The target is a SiaC family regulatory phosphoprotein domain-containing protein from Bacteroidota.

Target sequence: MRKLTYDETPDSLEVTLDKEKSRFEFYGKSLPENCNDFFNPILDWFTEYMKEPNKETIVTFKLDYFNTSSSKKLLEIFFRLQEIHKQKKNVMINWYYQKEDDDMKESGEAFAEMVVIPFKIIPY

Starting minibinder sequence: QDLLDFIKELRKRGADDDLIDFFIDLYNFLFDEFKKENPDLISEFSDDSFVVYYIKSRAFRLAYRLFRIILKRKRR

Predicted complex (target, then binder):
């Protein structure tokens, strides 16, 4: 399966989706001008990945900020990951938040309540 | 009912149509996903209105929880 990578910009996430190395990482700020154009390739990647997922999938989110439209796209990613859980494969989300960013912490907690896959909500 | 009252309150507080549309989309998305998680619940109960109400209530509560966090962050 081909690796998907996006370089970070001031308004869009750094993304690494690498099945062979088991790297699934999202960093930075999510304010894309066209949210569908940015996220649809990521969603398509996970739709293919979940057909034959790795034995263990740990996805890392370390976001400084995400806008309104990105929040629904993140949920769409989480529910694709939940399909892996239904296949009895291990899946977990590491959700990092800065200690002073109560809103990012609460966002992770809200997302965690919406899905059955485990979240680790990690201060830094 | 609660949804209509909530939308009226959002308009009173100055929420534009884009924010209202986002909330409705988020709610509908969660409702559809929660239905998929509980297919046996829907198929096993003859009172579809009760089951639909339960799933709607959960979807509304969680959509509202996330929506309020997003609103706080937009204000800076």
């Amino acid at each position: 399966m081909r690796k998907l990578t996006y370089d970070e910009t001031p308004d869009s996430l750094e993304v690494t989706l690498d099945k062979e190395k088991s790297r699934f990482e999202f960093y930075g700020k999510s304010l894309p001008e066209n949210c569908n154009d940015f996220f649809n390739p990521i969603l398509d990647w996970f739709t293919e990945y979940m057909k034959e997922p790795n034995k263990e999938t740990i996805v890392t989110f370390k976001l400084d900020y995400f806008n309104t439209s990105s929040s629904k796209k993140l949920l769409e990613i989480f529910f694709r990951l939940q399909e892996i859980h239904k296949q009895k494969k291990n899946v977990m989300i590491n959700w990092y938040y800065q200690k002073e960013d109560d809103d990012m912490k609460e966002s992770g907690e809200a997302f965690a309540e919406m899905v059955v896959i485990p979240f680790k909500i990690i201060p830094y | 009912q609660d949804l209509l009252d909530f939308i009226k309150e959002l308009r009173k507080r100055g929420a534009d149509d884009d924010l209202i549309d986002f909330f409705i989309d988020l709610y509908n998305f969660l409702f559809d996903e929660f239905k998929k998680e509980n297919p046996d619940l829907i198929s096993e109960f003859s009172d579809d209105s009760f089951v639909v109400y339960y799933i709607k209530s959960r979807a509304f509560r969680l959509a509202y929880r996330l929506f309020r966090i997003i609103l706080k962050r937009k204000r800076r």

All structures and binding outcomes described here are computed, and none has been measured.

In trial 1, the E37D variant's predicted binding parallels that of the parent sequence, at this point the starting design. Binder E37, on helix 2, hydrogen-bonds to target Q82, whereas the shorter aspartate forms a salt bridge with target K86. One polar contact appears to substitute for the other, and the parent sequence is retained.

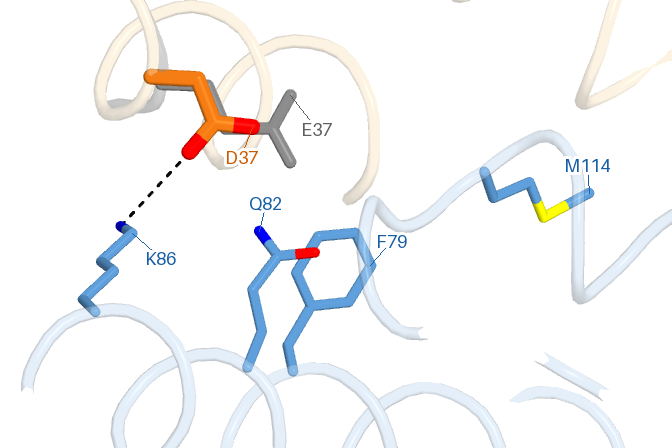
E37D beside target F79, Q82, K86 and M114, with the old side chain in gray, the new one in orange and target residues in blue. Dashes in these pictures mark polar contacts in a single prediction; a bond that most other predictions lack is treated as absent in the text.

In trial 2, the binder is altered by F29Y, L30F and R61L, and its predicted grip is greatly loosened. In the parent sequence, helix 2 lays F29 against target K72, L75, E76 and F79, and L30 against target F79 and M114, while R61 on helix 4 pairs with target E113. The variant cannot be placed reliably on the target, so its contacts are unknown. Crowding by the larger side chains is plausible, but no single mutation can be blamed, and none is kept.

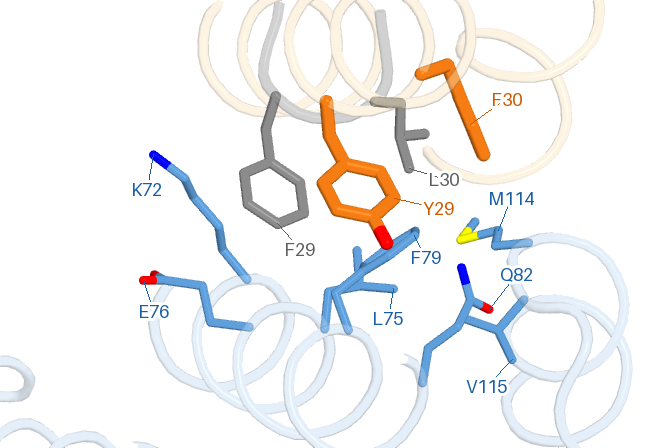
F29Y and L30F, with the variant laid onto the earlier design's pose, near target K72, L75, E76, F79 and M114.

In trial 3, predicted binding after E33L, R61Y and L66M is much weaker. Binder L33 still rests on target F79, and M66 on helix 4 keeps leucine's contacts with target F111 and M114, but Y61 only grazes target E113, with which arginine formed a salt bridge. Binder F22 gains target S71, while F29 loses target K72 and E76, and L30 loses target F79. The lost charge pair and the poorer seating of helix 2 may both contribute. The mutations are discarded.

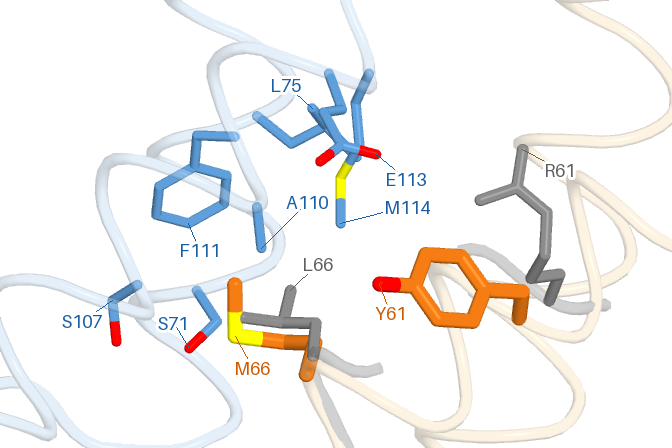
L66M and R61Y near target L75, F111, E113 and M114.

In trial 4, the R73K variant's computed binding matches that of the parent sequence. Binder R73, on helix 4, lies against target F66 and D103 and donates a hydrogen bond to the F66 backbone. Lysine gives up that bond and lies against target Y65 and D103. The backbone bond therefore seems dispensable, although the exchange brings no advantage and is not adopted.

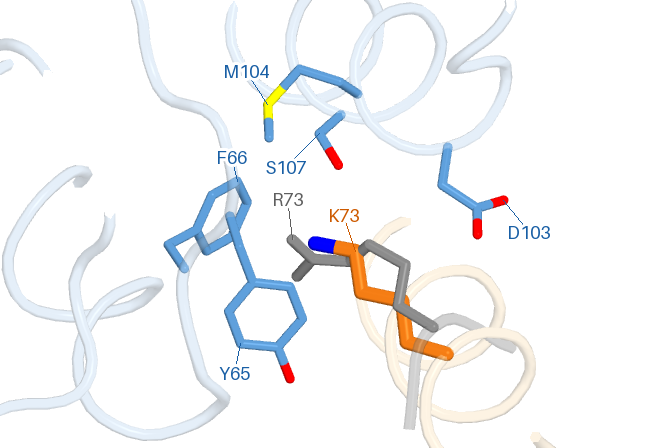
R73K near target Y65, F66 and D103.

In trial 5, the binder receives F22A, R61Y and R73W, and its modelled grip is loosened. Alanine at helix 2 position 22 scarcely reaches target T68, against which phenylalanine packed, and Y61 again forfeits the salt bridge to target E113. W73 trades the backbone hydrogen bond for broad contact with target Y65, F66, D103 and M104. Among other shifts, binder L30 leaves target F79, and R65 replaces binder K72 as the partner of target E106. The individual effects cannot be separated, and the parent sequence stands.

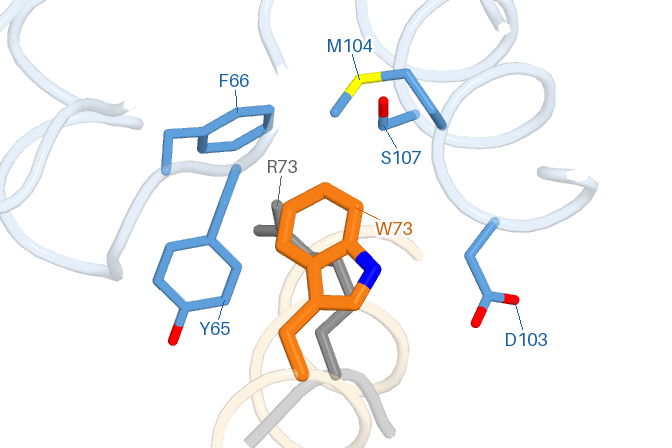
R73W near target Y65, F66, D103 and M104.

In trial 6, predicted binding after F34Y is essentially the same. Binder F34, on helix 2, makes only marginal contact with target F79 and M114. Tyrosine packs against F79 and hydrogen-bonds to the M114 backbone. The added bond may only repay the cost of removing water from the hydroxyl, and the mutation is not carried forward.

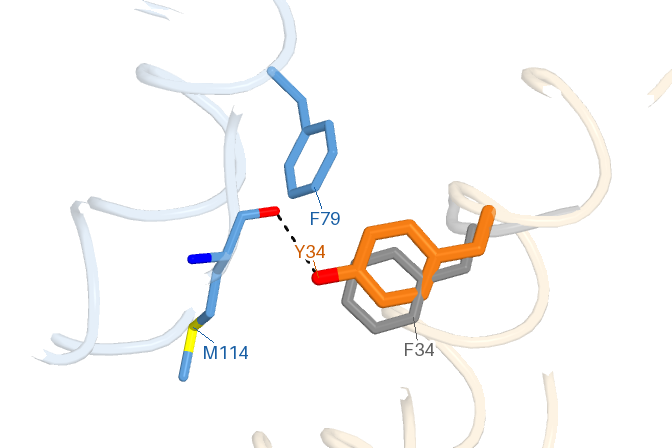
F34Y beside target F79 and M114.

In trial 7, the F29V variant underperforms the parent sequence in predicted binding. Valine keeps contact with target L75 and F79 but no longer reaches target K72 and E76. Binder E33 gains a hydrogen bond to target Q82 and a salt bridge with K86, while also approaching the like-charged E83. Position 29 probably needs a side chain long enough to cover this face of the target helix, and F29 is retained.

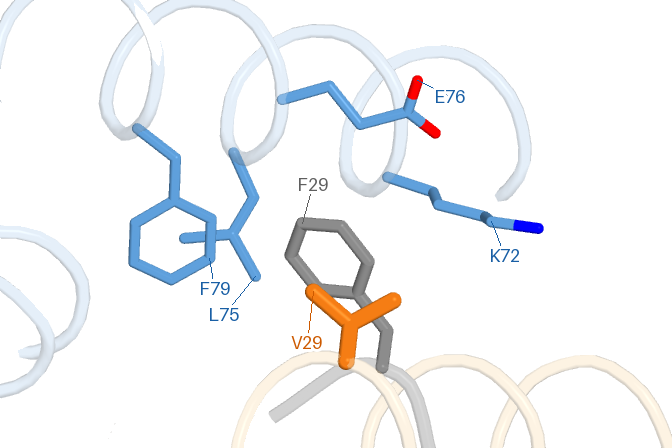
F29V facing target K72, L75, E76 and F79.

In trial 8, the binder is altered by L30V, and its predicted hold on the target is greatly weakened. Leucine contacts target F79 and M114, whereas the valine variant has no dependable modelled placement. A shorter, β-branched residue may both underfill this hydrophobic site and destabilize helix 2, though no contacts are available to confirm this. L30 stays.

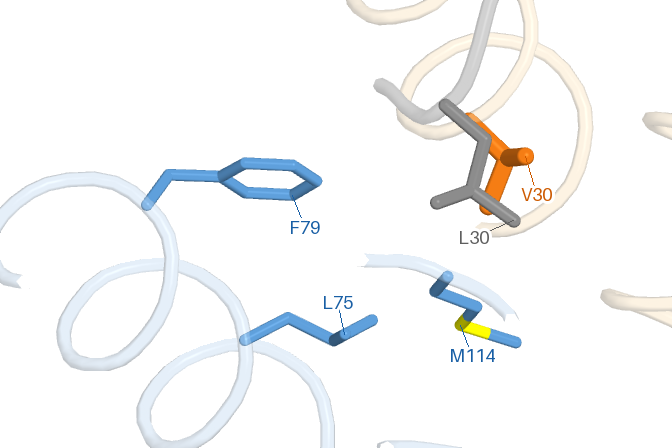
L30V near target L75, F79 and M114.

In trial 9, computed binding after L30I, F34Y and K74E is weaker. Binder I30 keeps target M114 but exchanges F79 for L75, and Y34 bonds to the M114 backbone without packing on F79. On helix 4, E74 hydrogen-bonds to target T68, which lysine hardly reached, and binder E37 gains a salt bridge with target K86. F34Y alone is neutral, so suspicion falls on the other mutations. L30I would fit the poor tolerance of β-branching suggested by L30V, but it is not isolated. None is kept.

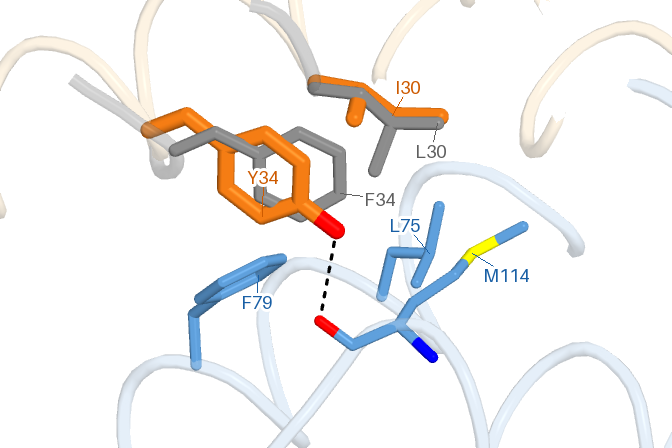
L30I and F34Y near target L75, F79 and M114.

In trial 10, the variant carrying F22T, E37Q and R73M parallels the parent sequence in predicted binding. Binder T22 preserves contact with target T68, while Q37 loses the hydrogen bond to target Q82. M73 gives up arginine's backbone bond and settles against target Y65, F66 and D103. Elsewhere, binder F34, F67 and I70 gain packing on target M114, T68 and F66, respectively, and L30 loses target F79. Gains and losses may cancel, and the parent sequence is unchanged.

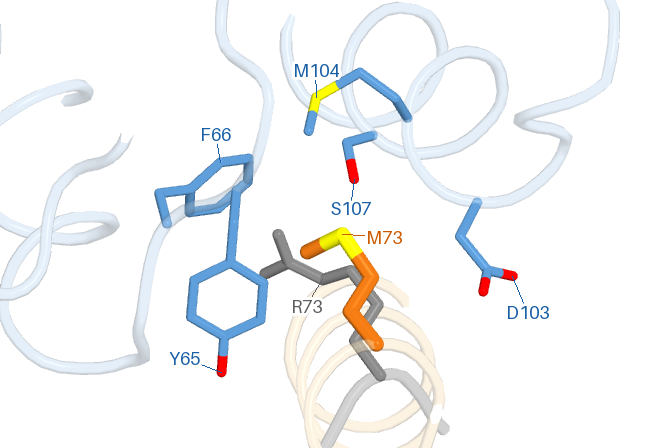
R73M, from the combined variant, near target Y65, F66 and D103.

In trial 11, the binder is altered by L66F, and its predicted grip is loosened. The phenylalanine keeps leucine's contacts with target F111 and M114 and extends to target F66, S71 and S107. The wider contact does not explain the decline. The rigid ring may be too bulky to sit comfortably between the target helices, and leucine is retained.

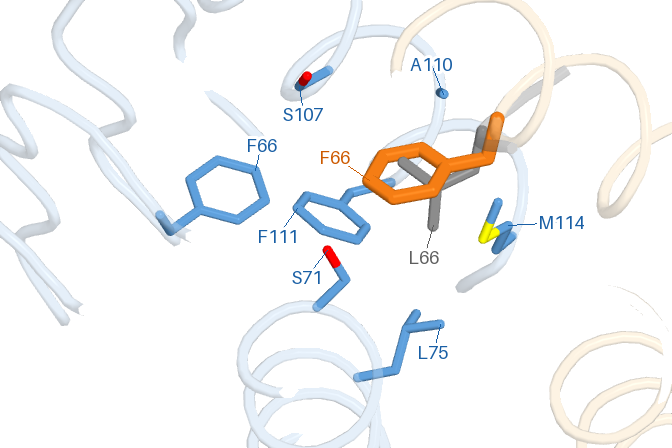
Binder L66F among target F66, S71, S107, F111 and M114.

In trial 12, predicted binding after R73M alone is stronger. Methionine again lies against target Y65, F66 and D103 without the backbone hydrogen bond, and binder R76, in the terminal loop, gains a salt bridge with target D101. A flexible, uncharged side chain probably suits this aromatic patch better than arginine or lysine. The result also suggests that F22T, E37Q or both offset the benefit in trial 10. The R73M variant becomes the parent sequence.

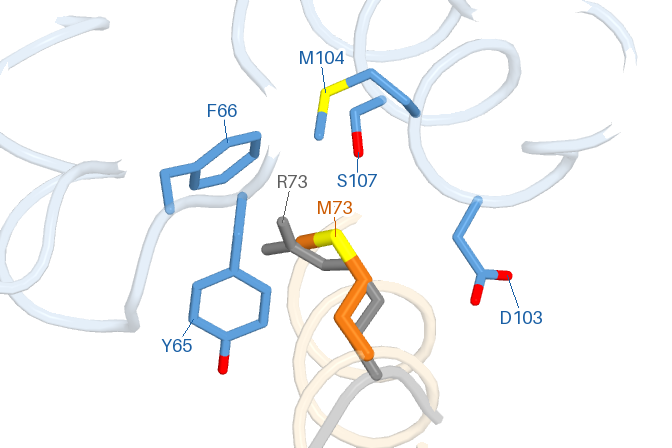
R73M as a single mutation, near target Y65, F66 and D103.

In trial 13, the variant with F34E, E37W and L62F falls far below the parent sequence in predicted binding. Binder F34 now packs on target M114, and glutamate largely loses that contact. W37 gives up the bond to target Q82, rests on F79 and E83, and bonds through its backbone to K86. On helix 4, L62 lies against target E113 and M114, whereas F62 reaches target L75, A110, F111 and M114. Binder L66 loses F111 and M114, and R58 shifts its hydrogen bond from the backbone of target E113 to that of M114. The ring may displace L66, although a new charge beside hydrophobic M114 could also be costly. All are discarded.

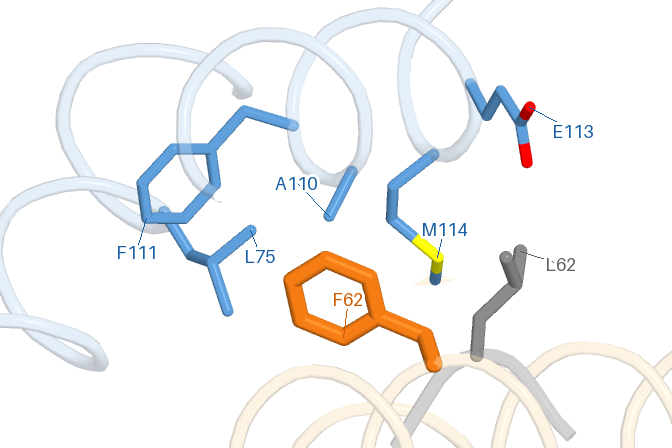
L62F among target L75, A110, F111, E113 and M114.

In trial 14, the binder is altered by R65N, and its modelled grip stays about as it was. Arginine, on helix 4, packs against target A110 and pairs with E113, while asparagine makes little contact with either. Binder R61 also loses its salt bridge to E113, but R68 gains one with target E106. These charge pairs appear replaceable, perhaps because several basic residues face the same acidic surface. R65 is retained.

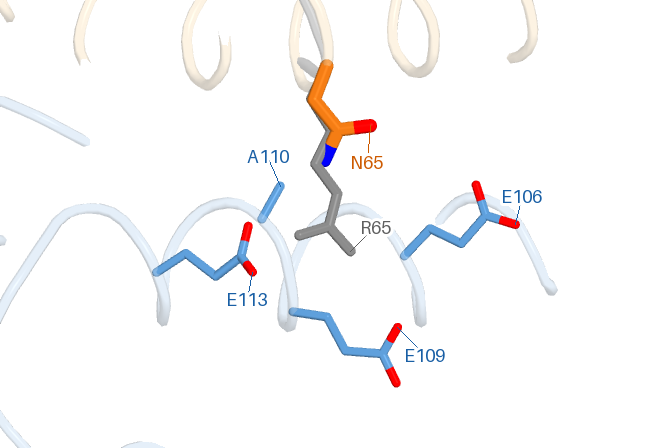
R65N near target E106, E109, A110 and E113.

In trial 15, predicted binding after K72R is unchanged. At this binder position on helix 4, both lysine and arginine form salt bridges with target D103 and E106, although lysine's packing against D103 is lost. Either positive side chain seems adequate, and the parent sequence keeps lysine.

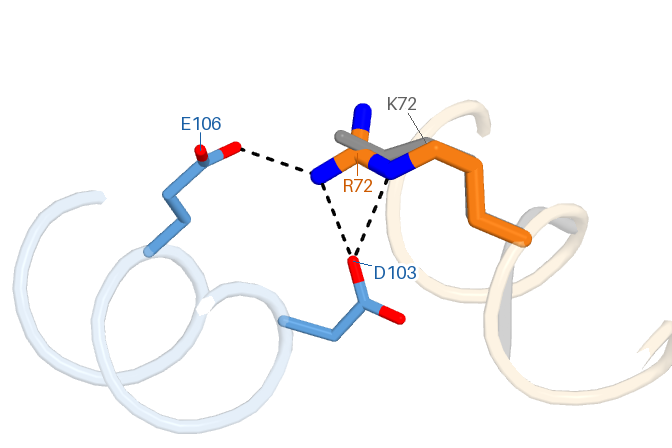
Binder K72R beside target D103 and E106.

In trial 16, the variant carrying F29L, E33Q and K36Y outperforms the parent sequence in predicted binding. Unlike valine, binder L29 preserves phenylalanine's contacts with target K72, L75, E76 and F79. Q33 still rests on F79 and removes a negative charge near target E83. Further along helix 2, K36 had no persistent partner, whereas Y36 packs against E83 and hydrogen-bonds to it and to target K86. Binder F22 also gains target K72. The tyrosine contacts are a plausible source of the gain, but no variant isolates them. The mutations are carried forward together.

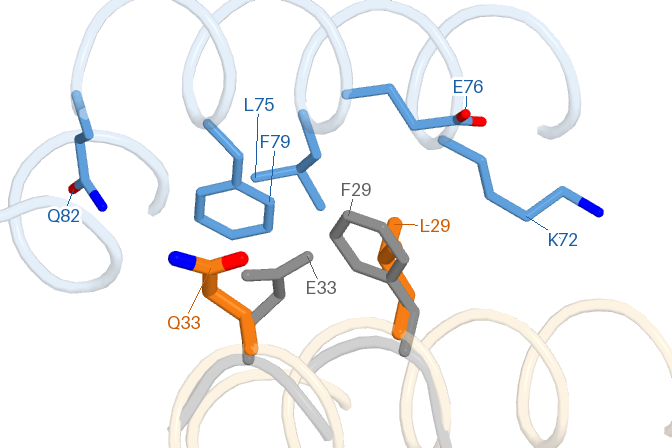
F29L and E33Q facing target K72, L75, E76, F79 and Q82.

The best design overall combines F29L, E33Q, K36Y and R73M. Its interface is modelled with confidence, and its predicted binding is far better than that of the starting design.

Final sequence: QDLLDFIKELRKRGADDDLIDFFIDLYNLLFDQFKYENPDLISEFSDDSFVVYYIKSRAFRLAYRLFRIILKMKRR

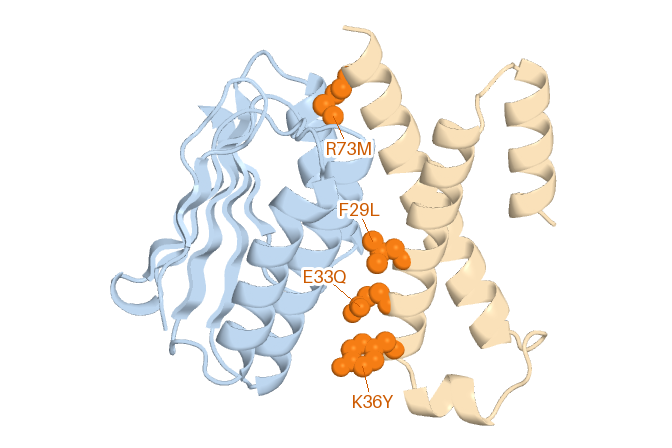
The final complex, with the target in pale blue, the binder in pale orange and side chains that differ from the start as orange spheres.

The predictions favor a binder whose helices 2 and 4 cover target L75, F79, F111 and M114 with moderately sized hydrophobic side chains. Leucine serves at binder positions 29, 30, 62 and 66, and phenylalanine is also accommodated at 29. Methionine is favored at 73, against target Y65 and F66. Glutamine at 33 and tyrosine at 36, facing target F79, E83 and K86, are supported only jointly with L29.

Around this core, the models favor basic residues toward target D101, D103, E106 and E113, with some freedom: binder position 72 accepts lysine or arginine, R65 is replaceable, and position 37 accepts either acid near target Q82 and K86. The clearest substitutions to avoid are valine at 29 or 30 and phenylalanine at 66. Isoleucine or phenylalanine at 30, phenylalanine at 62 and replacement of R61 also warrant caution, although they appear only in combinations predicted to bind less well.